Mutations in a minibinder against YwfH

The target is the bacilysin biosynthesis oxidoreductase YwfH: MLKKQLHKLFLQLLQILTQAVLPSMKEKKFGRIINIISTSVKQPIIGLGVSNTIRGAVANWSKTLASEVGKFGITVNNILPGSTKTQRLDSILKSRAKKQNKSIEEVTNDMLKDIPAGRFGEAEEIAYAVAFLASESASYISGINLPIDGGRLKVL

The starting binder is: MTEEERRRYFERLVAFVRAEPDDDDEPAEGVPLTPDLIARAAASLDPGTIGMLVLVSRDPETGELRARIFDFYLDEDGNLAVRAAR

A model of the two together, with the target as the first chain:
């Protein structure tokens, strides 16, 4: 119940902030709107039905918006990070290790088995993708969901 | 945070997105876009982070790309919060 309310509010706040910027971007004939969300958009996570639903709604809304604003030189894209070395991932590893009665190393190795790159991503690797999508060179890329996940996803 | 405090905070975020003047030191139109800035914001995400939004505009005087970065997270009370990362 609480998670359901939080995810609905996330979509609403994201929409409010995005709508607030559009008049300025339209006037200037330039803008980049980039959401960093989750690989669950392409491959839903078992047990996270509400989160999967809301992030899917963000992705669908982003695609719709991309179509509507493209004529103003505005692009709208989503980044889908995989397992990335962050404070958030550290917390997940600790929680799983405790829950499964395993060491941090054991949980880490379990997670790495599903990542073809054989490692977690660095925050910079997410940042480079965002920087590219934000750049002038990405003017013809809009409405995509771009995984940055070391090859983890098995769906197109 | 109280409901009224949350509403006032959201109003300040909307003003920041519209590039309206306020009392903060940071320019209303954000900061120069750099990979290092985005990487630092991404690396420092709280365990309760739900997502990020990056809005990029062009500085009308310099032509430089400027970013406004928002981090959506759970605060200490378990409520959804949003903040400008820079």
């Amino acid at each position: 119940m609480l998670k359901k309310q939080l995810h609905k509010l996330f979509l609403q706040l994201l929409q409010i902030l995005t709508q607030a910027v559009l008049p300025s971007m339209k006037e200037k004939k330039f803008g980049r709107i980039i959401n960093i969300i989750s690989t669950s958009v392409k491959q839903p996570i078992i047990g996270l039905g509400v989160s999967n639903t809301i992030r899917g709604a963000v992705a669908n809304w982003s695609k719709t918006l991309a179509s509507e604003v493209g004529k103003f030189g505005i692009t709208v894209n989503n980044i889908l990070p995989g397992s990335t070395k962050t404070q958030r991932l550290d917390s997940i590893l600790k929680s799983r290790a405790k829950k499964q009665n395993k060491s941090i190393e054991e949980v880490t190795n379990d997670m790495l088995k599903d990542i073809p790159a054989g490692r977690f991503g660095e925050a910079e690797e997410i940042a480079y993708a965002v920087a590219f999508l934000a750049s002038e060179s990405a003017s013809y890329i809009s409405g995509i969901n771009l995984p940055i996940d070391g090859g983890r996803l098995k769906v197109l | 945070m109280t409901e009224e405090e949350r509403r006032r905070y959201f109003e300040r975020l909307v003003a920041f997105v519209r590039a309206e003047p306020d009392d903060d030191d940071e320019p209303a139109e954000g900061v120069p876009l750099t990979p290092d800035l985005i990487a630092r914001a991404a690396a420092s995400l709280d365990p309760g982070t739900i997502g990020m939004l990056v809005l990029v505009s062009r500085d009308p005087e310099t032509g430089e790309l400027r970013a406004r970065i928002f981090d959506f997270y759970l605060d200490e009370d378990g409520n959804l919060a949003v903040r400008a990362a820079r």

Every structure and every effect on binding described here is a computational prediction, not a measurement.

1. Problem: The starting binder is our reference, the best design so far. In its first strand, R58 rests against target F30 and forms a salt bridge with target E136. Suppose R58D were present. Would the binder be predicted to become a poorer one? Solution: Yes, a far poorer one, so the reference stands. D58 still meets F30, but the salt bridge is gone and contacts shift elsewhere. A negative charge in place of a positive one near E136 probably explains much of the loss.

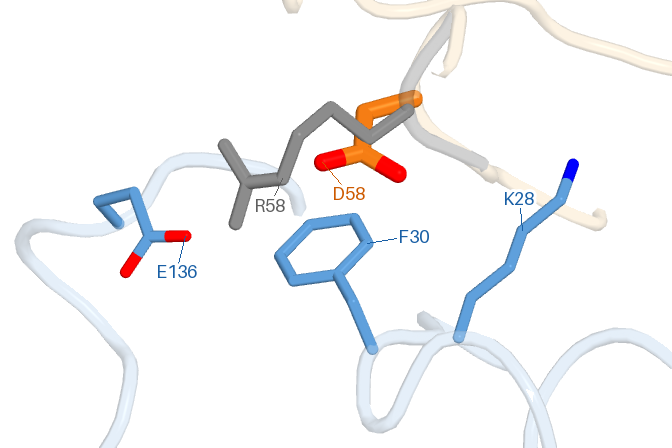
R58D beside target F30 and E136, with the old side chain gray, the new one orange and target residues blue. Each close-up shows one of several predicted models, with close polar atoms joined by dashes; the discussion ignores those that don't recur across predictions.

2. Problem: A42, in the binder's second helix, only grazes target T86 and A123. Is the A42V design predicted to bind more tightly than the reference? Solution: Yes, more tightly, and it becomes the reference. V42 nestles against target A123 and I126, suggesting that the larger nonpolar side chain fills space alanine leaves open. Contacts along the binder's first helix also rearrange.

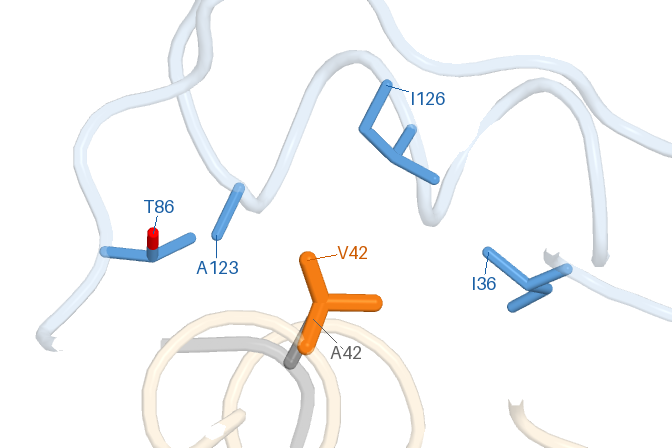
A42V with target I36, T86, A123 and I126.

3. Problem: I38, in the binder's second helix, lies against target A127 and V130, while L53, in its first strand, meets target L17. What's the likely effect of I38K together with L53V? Solution: Likely a large loss in binding, and neither mutation is kept. The binder cannot be placed reliably on the target, so its new contacts are unknown. Lysine may bring charge into a nonpolar patch, and valine may fall short of L17, but their effects cannot be separated.

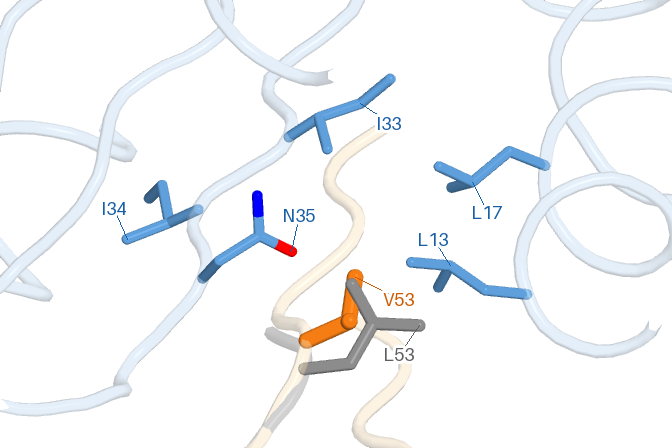
L53V with target L13, L17 and I33.

4. Problem: Binder loop residue D46 makes only glancing contact with target R88. Is the predicted effect of D46N on affinity positive, negative, or null? Solution: Essentially null, so D46 stays. N46 just brushes target Q87 and R88. The aspartate's charge apparently contributes little, despite the arginine nearby.

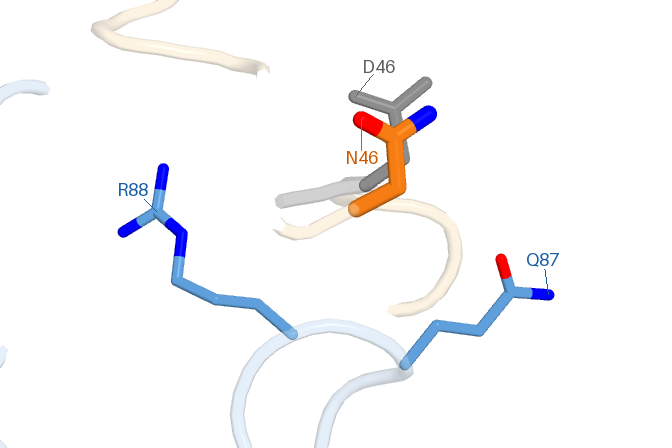
D46N with target Q87 and R88.

5. Problem: N79, in the binder's third strand, hydrogen-bonds to target K8. Suppose N79E were present. Would we expect a poorer binder? Solution: No, one about as good as before, and the reference is unchanged. E79 forms a salt bridge with K8. Pairing charges carries a cost in displaced water, which may cancel the attraction gained.

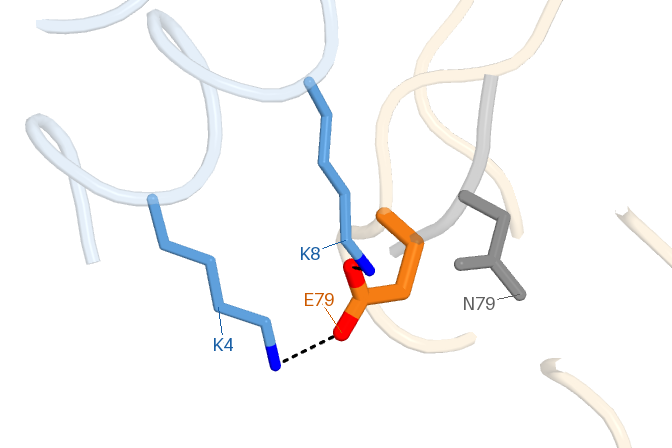
N79E with target K4 and K8, the old binder laid onto the new pose.

6. Problem: F10, in the binder's first helix, lies along target Q12, Q15 and I16. Does the F10H design bind more tightly than the reference in the prediction? Solution: No, about as tightly, so F10 remains. H10 keeps Q12 and I16 but lets go of Q15. A smaller, more polar ring seems adequate on this partly polar stretch of helix.

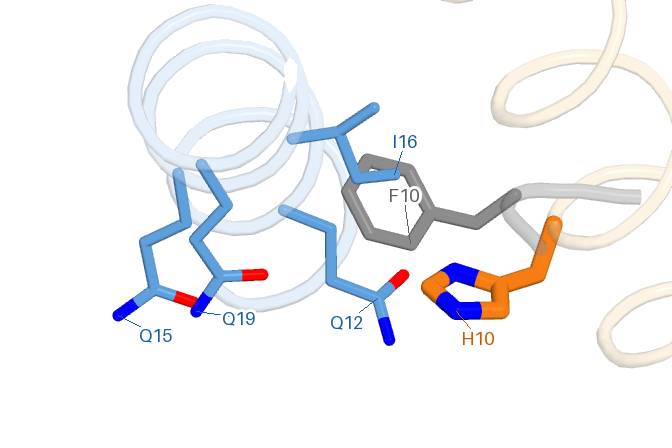
F10H with target Q12, Q15, I16 and Q19.

7. Problem: Binder V42 sits against target A123 and I126. What's the likely effect of V42I? Solution: Likely no real change in binding, and valine is retained. I42 keeps those neighbours and also reaches target I36 and A127. Valine may already capture most of the benefit this nonpolar site offers, so extra contact need not mean a better design.

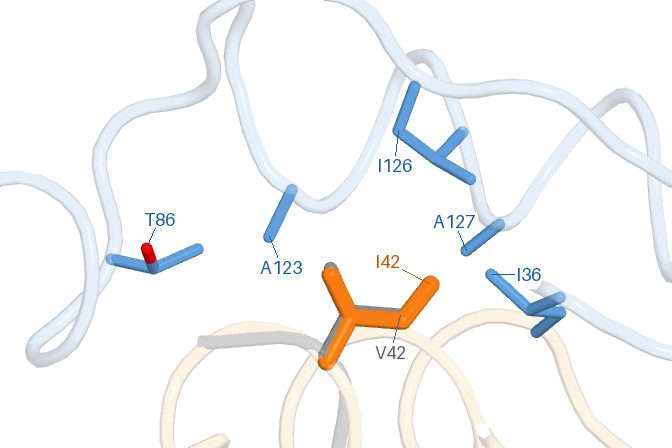
V42I with target I36, A123, I126 and A127.

8. Problem: P47, in a binder loop, leans on target S91. Is the computed effect of P47A on affinity positive, negative, or null? Solution: Roughly null, and the reference holds. A47 only skims target R88 and S91, which suggests that neither proline's contact nor its rigidity is essential here.

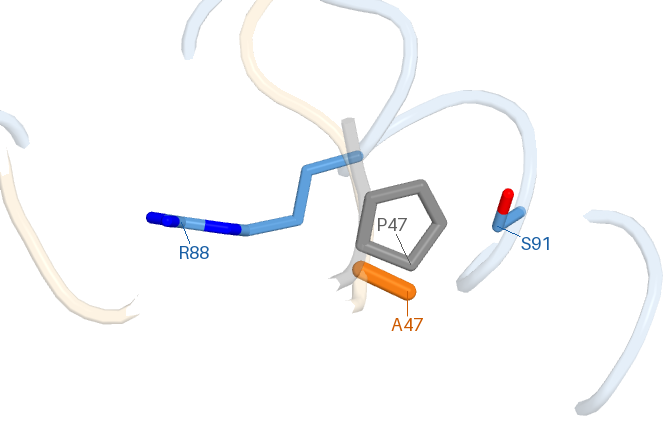
P47A with target R88 and S91.

9. Problem: V56, in the binder's first strand, pairs backbone to backbone with target R32 and packs against target R32 and A134. Suppose V56E were present. Would the modelled binder become a poorer one? Solution: Yes, a poorer one, so V56 stays. E56 preserves the hydrogen bond and both neighbours, so the local contacts do not explain the loss. A carboxylate may be costly beside nonpolar A134, even with an arginine close by. The salt bridge from binder E29 to target K28 also disappears.

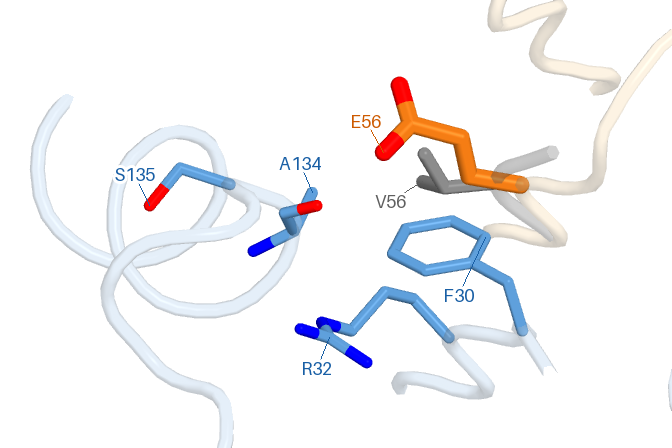
V56E with target F30, R32, A134 and S135.

10. Problem: Consider again binder N79 and its hydrogen bond to target K8. Is the N79Y design expected to bind more tightly than the reference? Solution: No, about as tightly, and the mutation is set aside. Y79 gives up the bond and scarcely reaches target Q5. Since asparagine, glutamate and tyrosine fare alike, this link to K8 probably matters little.

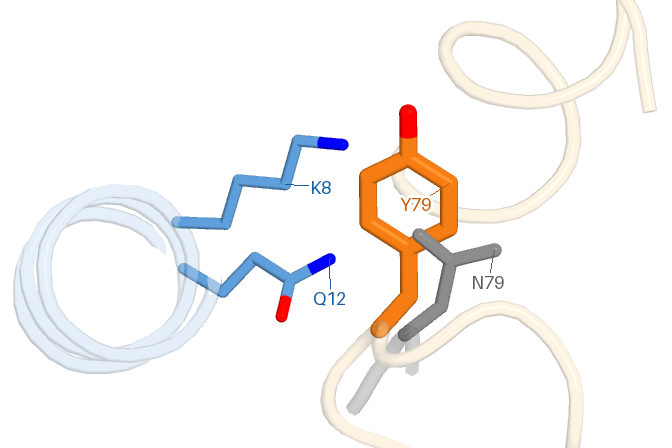
N79Y with target K8 and Q12.

11. Problem: A43, in the binder's second helix, shares a backbone hydrogen bond with target Q87. What's the likely effect of A43T? Solution: Likely little change in binding, so alanine remains. T43 makes the same bond. Because main-chain atoms form it, a modest change of side chain can plausibly leave it undisturbed.

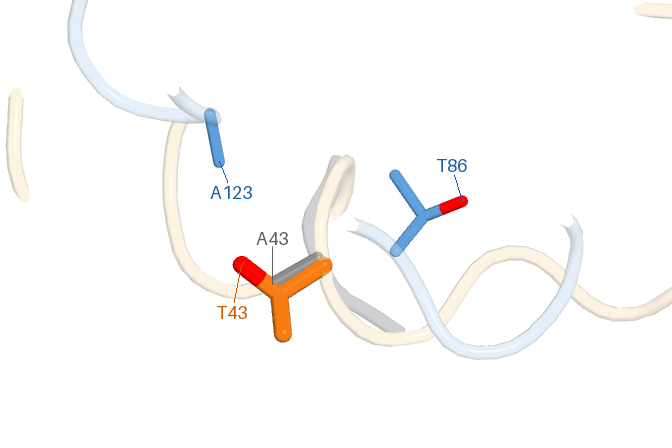
A43T with target T86 and A123.

12. Problem: R6, in the binder's first helix, holds its positive charge near that of target K8. Is the predicted effect of R6Y on affinity positive, negative, or null? Solution: About null, and the reference is unchanged. Y6 removes the like-charge pairing and lies against K8. The repulsion may be weak to begin with, since long, flexible side chains can move apart.

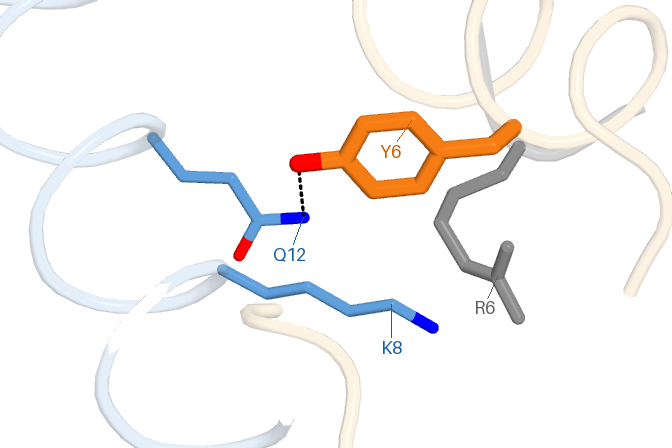
R6Y with target K8 and Q12.

13. Problem: Binder R6 therefore still sits near target K8. Suppose R6Q were present. Would the prediction be a poorer binder? Solution: No, one about as good as before, and R6 stays. Neutral Q6 hardly meets K8. With charged, aromatic and neutral polar residues performing alike, the position appears peripheral.

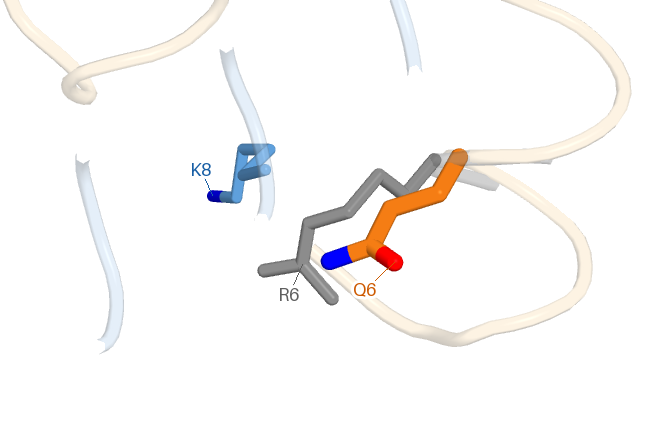
R6Q with target K8.

14. Problem: Binder loop residue E29 forms a salt bridge with target K28. M52, in the binder's first strand, both packs against target I36 and hydrogen-bonds to it backbone to backbone. Is the design with E29Y and M52V predicted to bind more tightly than the reference? Solution: No, about as tightly, and neither mutation is carried forward. Y29 rests on K28 without the charge pairing, while V52 keeps both kinds of contact with I36. Each mutation may be harmless, or their effects may offset each other.

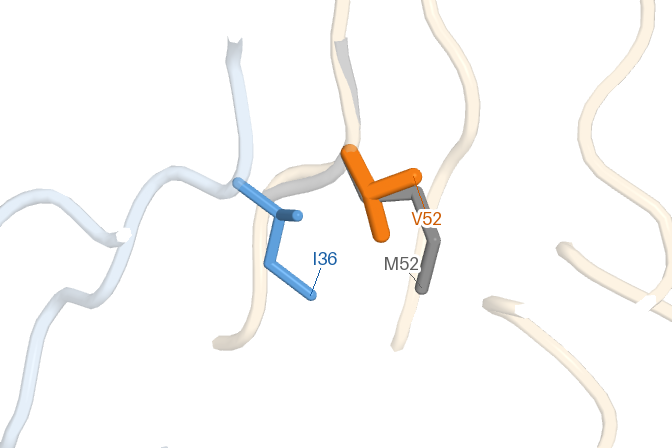
M52V with target I36.

15. Problem: In the binder's second helix, P35 touches target Y128, and I38 touches target A127 and V130. What's the likely effect of P35V together with I38V? Solution: Likely a gain in binding, and this design becomes the reference. The valines keep the same partners, so the local contacts offer no clear explanation. Elsewhere, binder V14 gains target Q19 and A20, while binder F10 loses target I16 and binder V54 loses target V130. The pair may let the binder settle a little differently, but neither mutation can be credited alone.

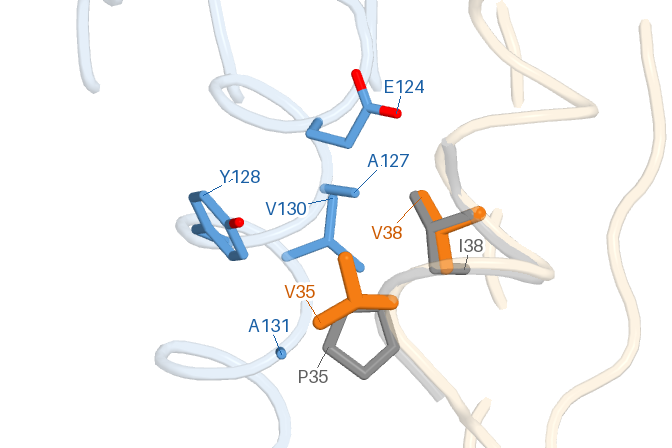
P35V and I38V with target A127, Y128 and V130.

The best design overall carries P35V, I38V and A42V, and is predicted to bind far better than the starting binder: MTEEERRRYFERLVAFVRAEPDDDDEPAEGVPLTVDLVARAVASLDPGTIGMLVLVSRDPETGELRARIFDFYLDEDGNLAVRAAR

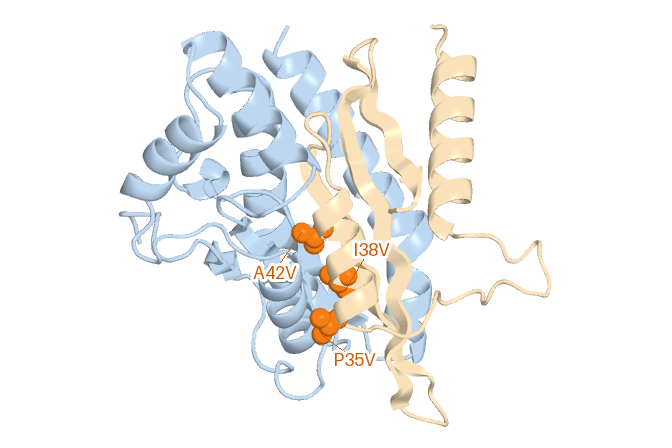
The final complex, with the target pale blue, the binder pale orange and the side chains that differ from the start as orange spheres.

What, then, does this target want? The predictions favor nonpolar side chains where the binder's second helix meets target A123, I126, A127, Y128 and V130. Binder position 42 gives the clearest lesson: valine improves on alanine, and isoleucine does about as well as valine. Valines at binder positions 35 and 38 are favored as a pair.

The modelled interface also rests on strand pairing, with binder M52, V54 and V56 hydrogen-bonded to the backbones of target I36, I34 and R32. Here the predictions prefer nonpolar valine at binder position 56 and positively charged arginine at 58, opposite target E136. Acidic replacements at these positions are best avoided, as is the combination of I38K and L53V. The mutations tried at binder positions 6, 10, 43, 46, 47 and 79, and at 29 and 52 together, leave predicted binding about the same, so these sites appear to allow some choice of side chain.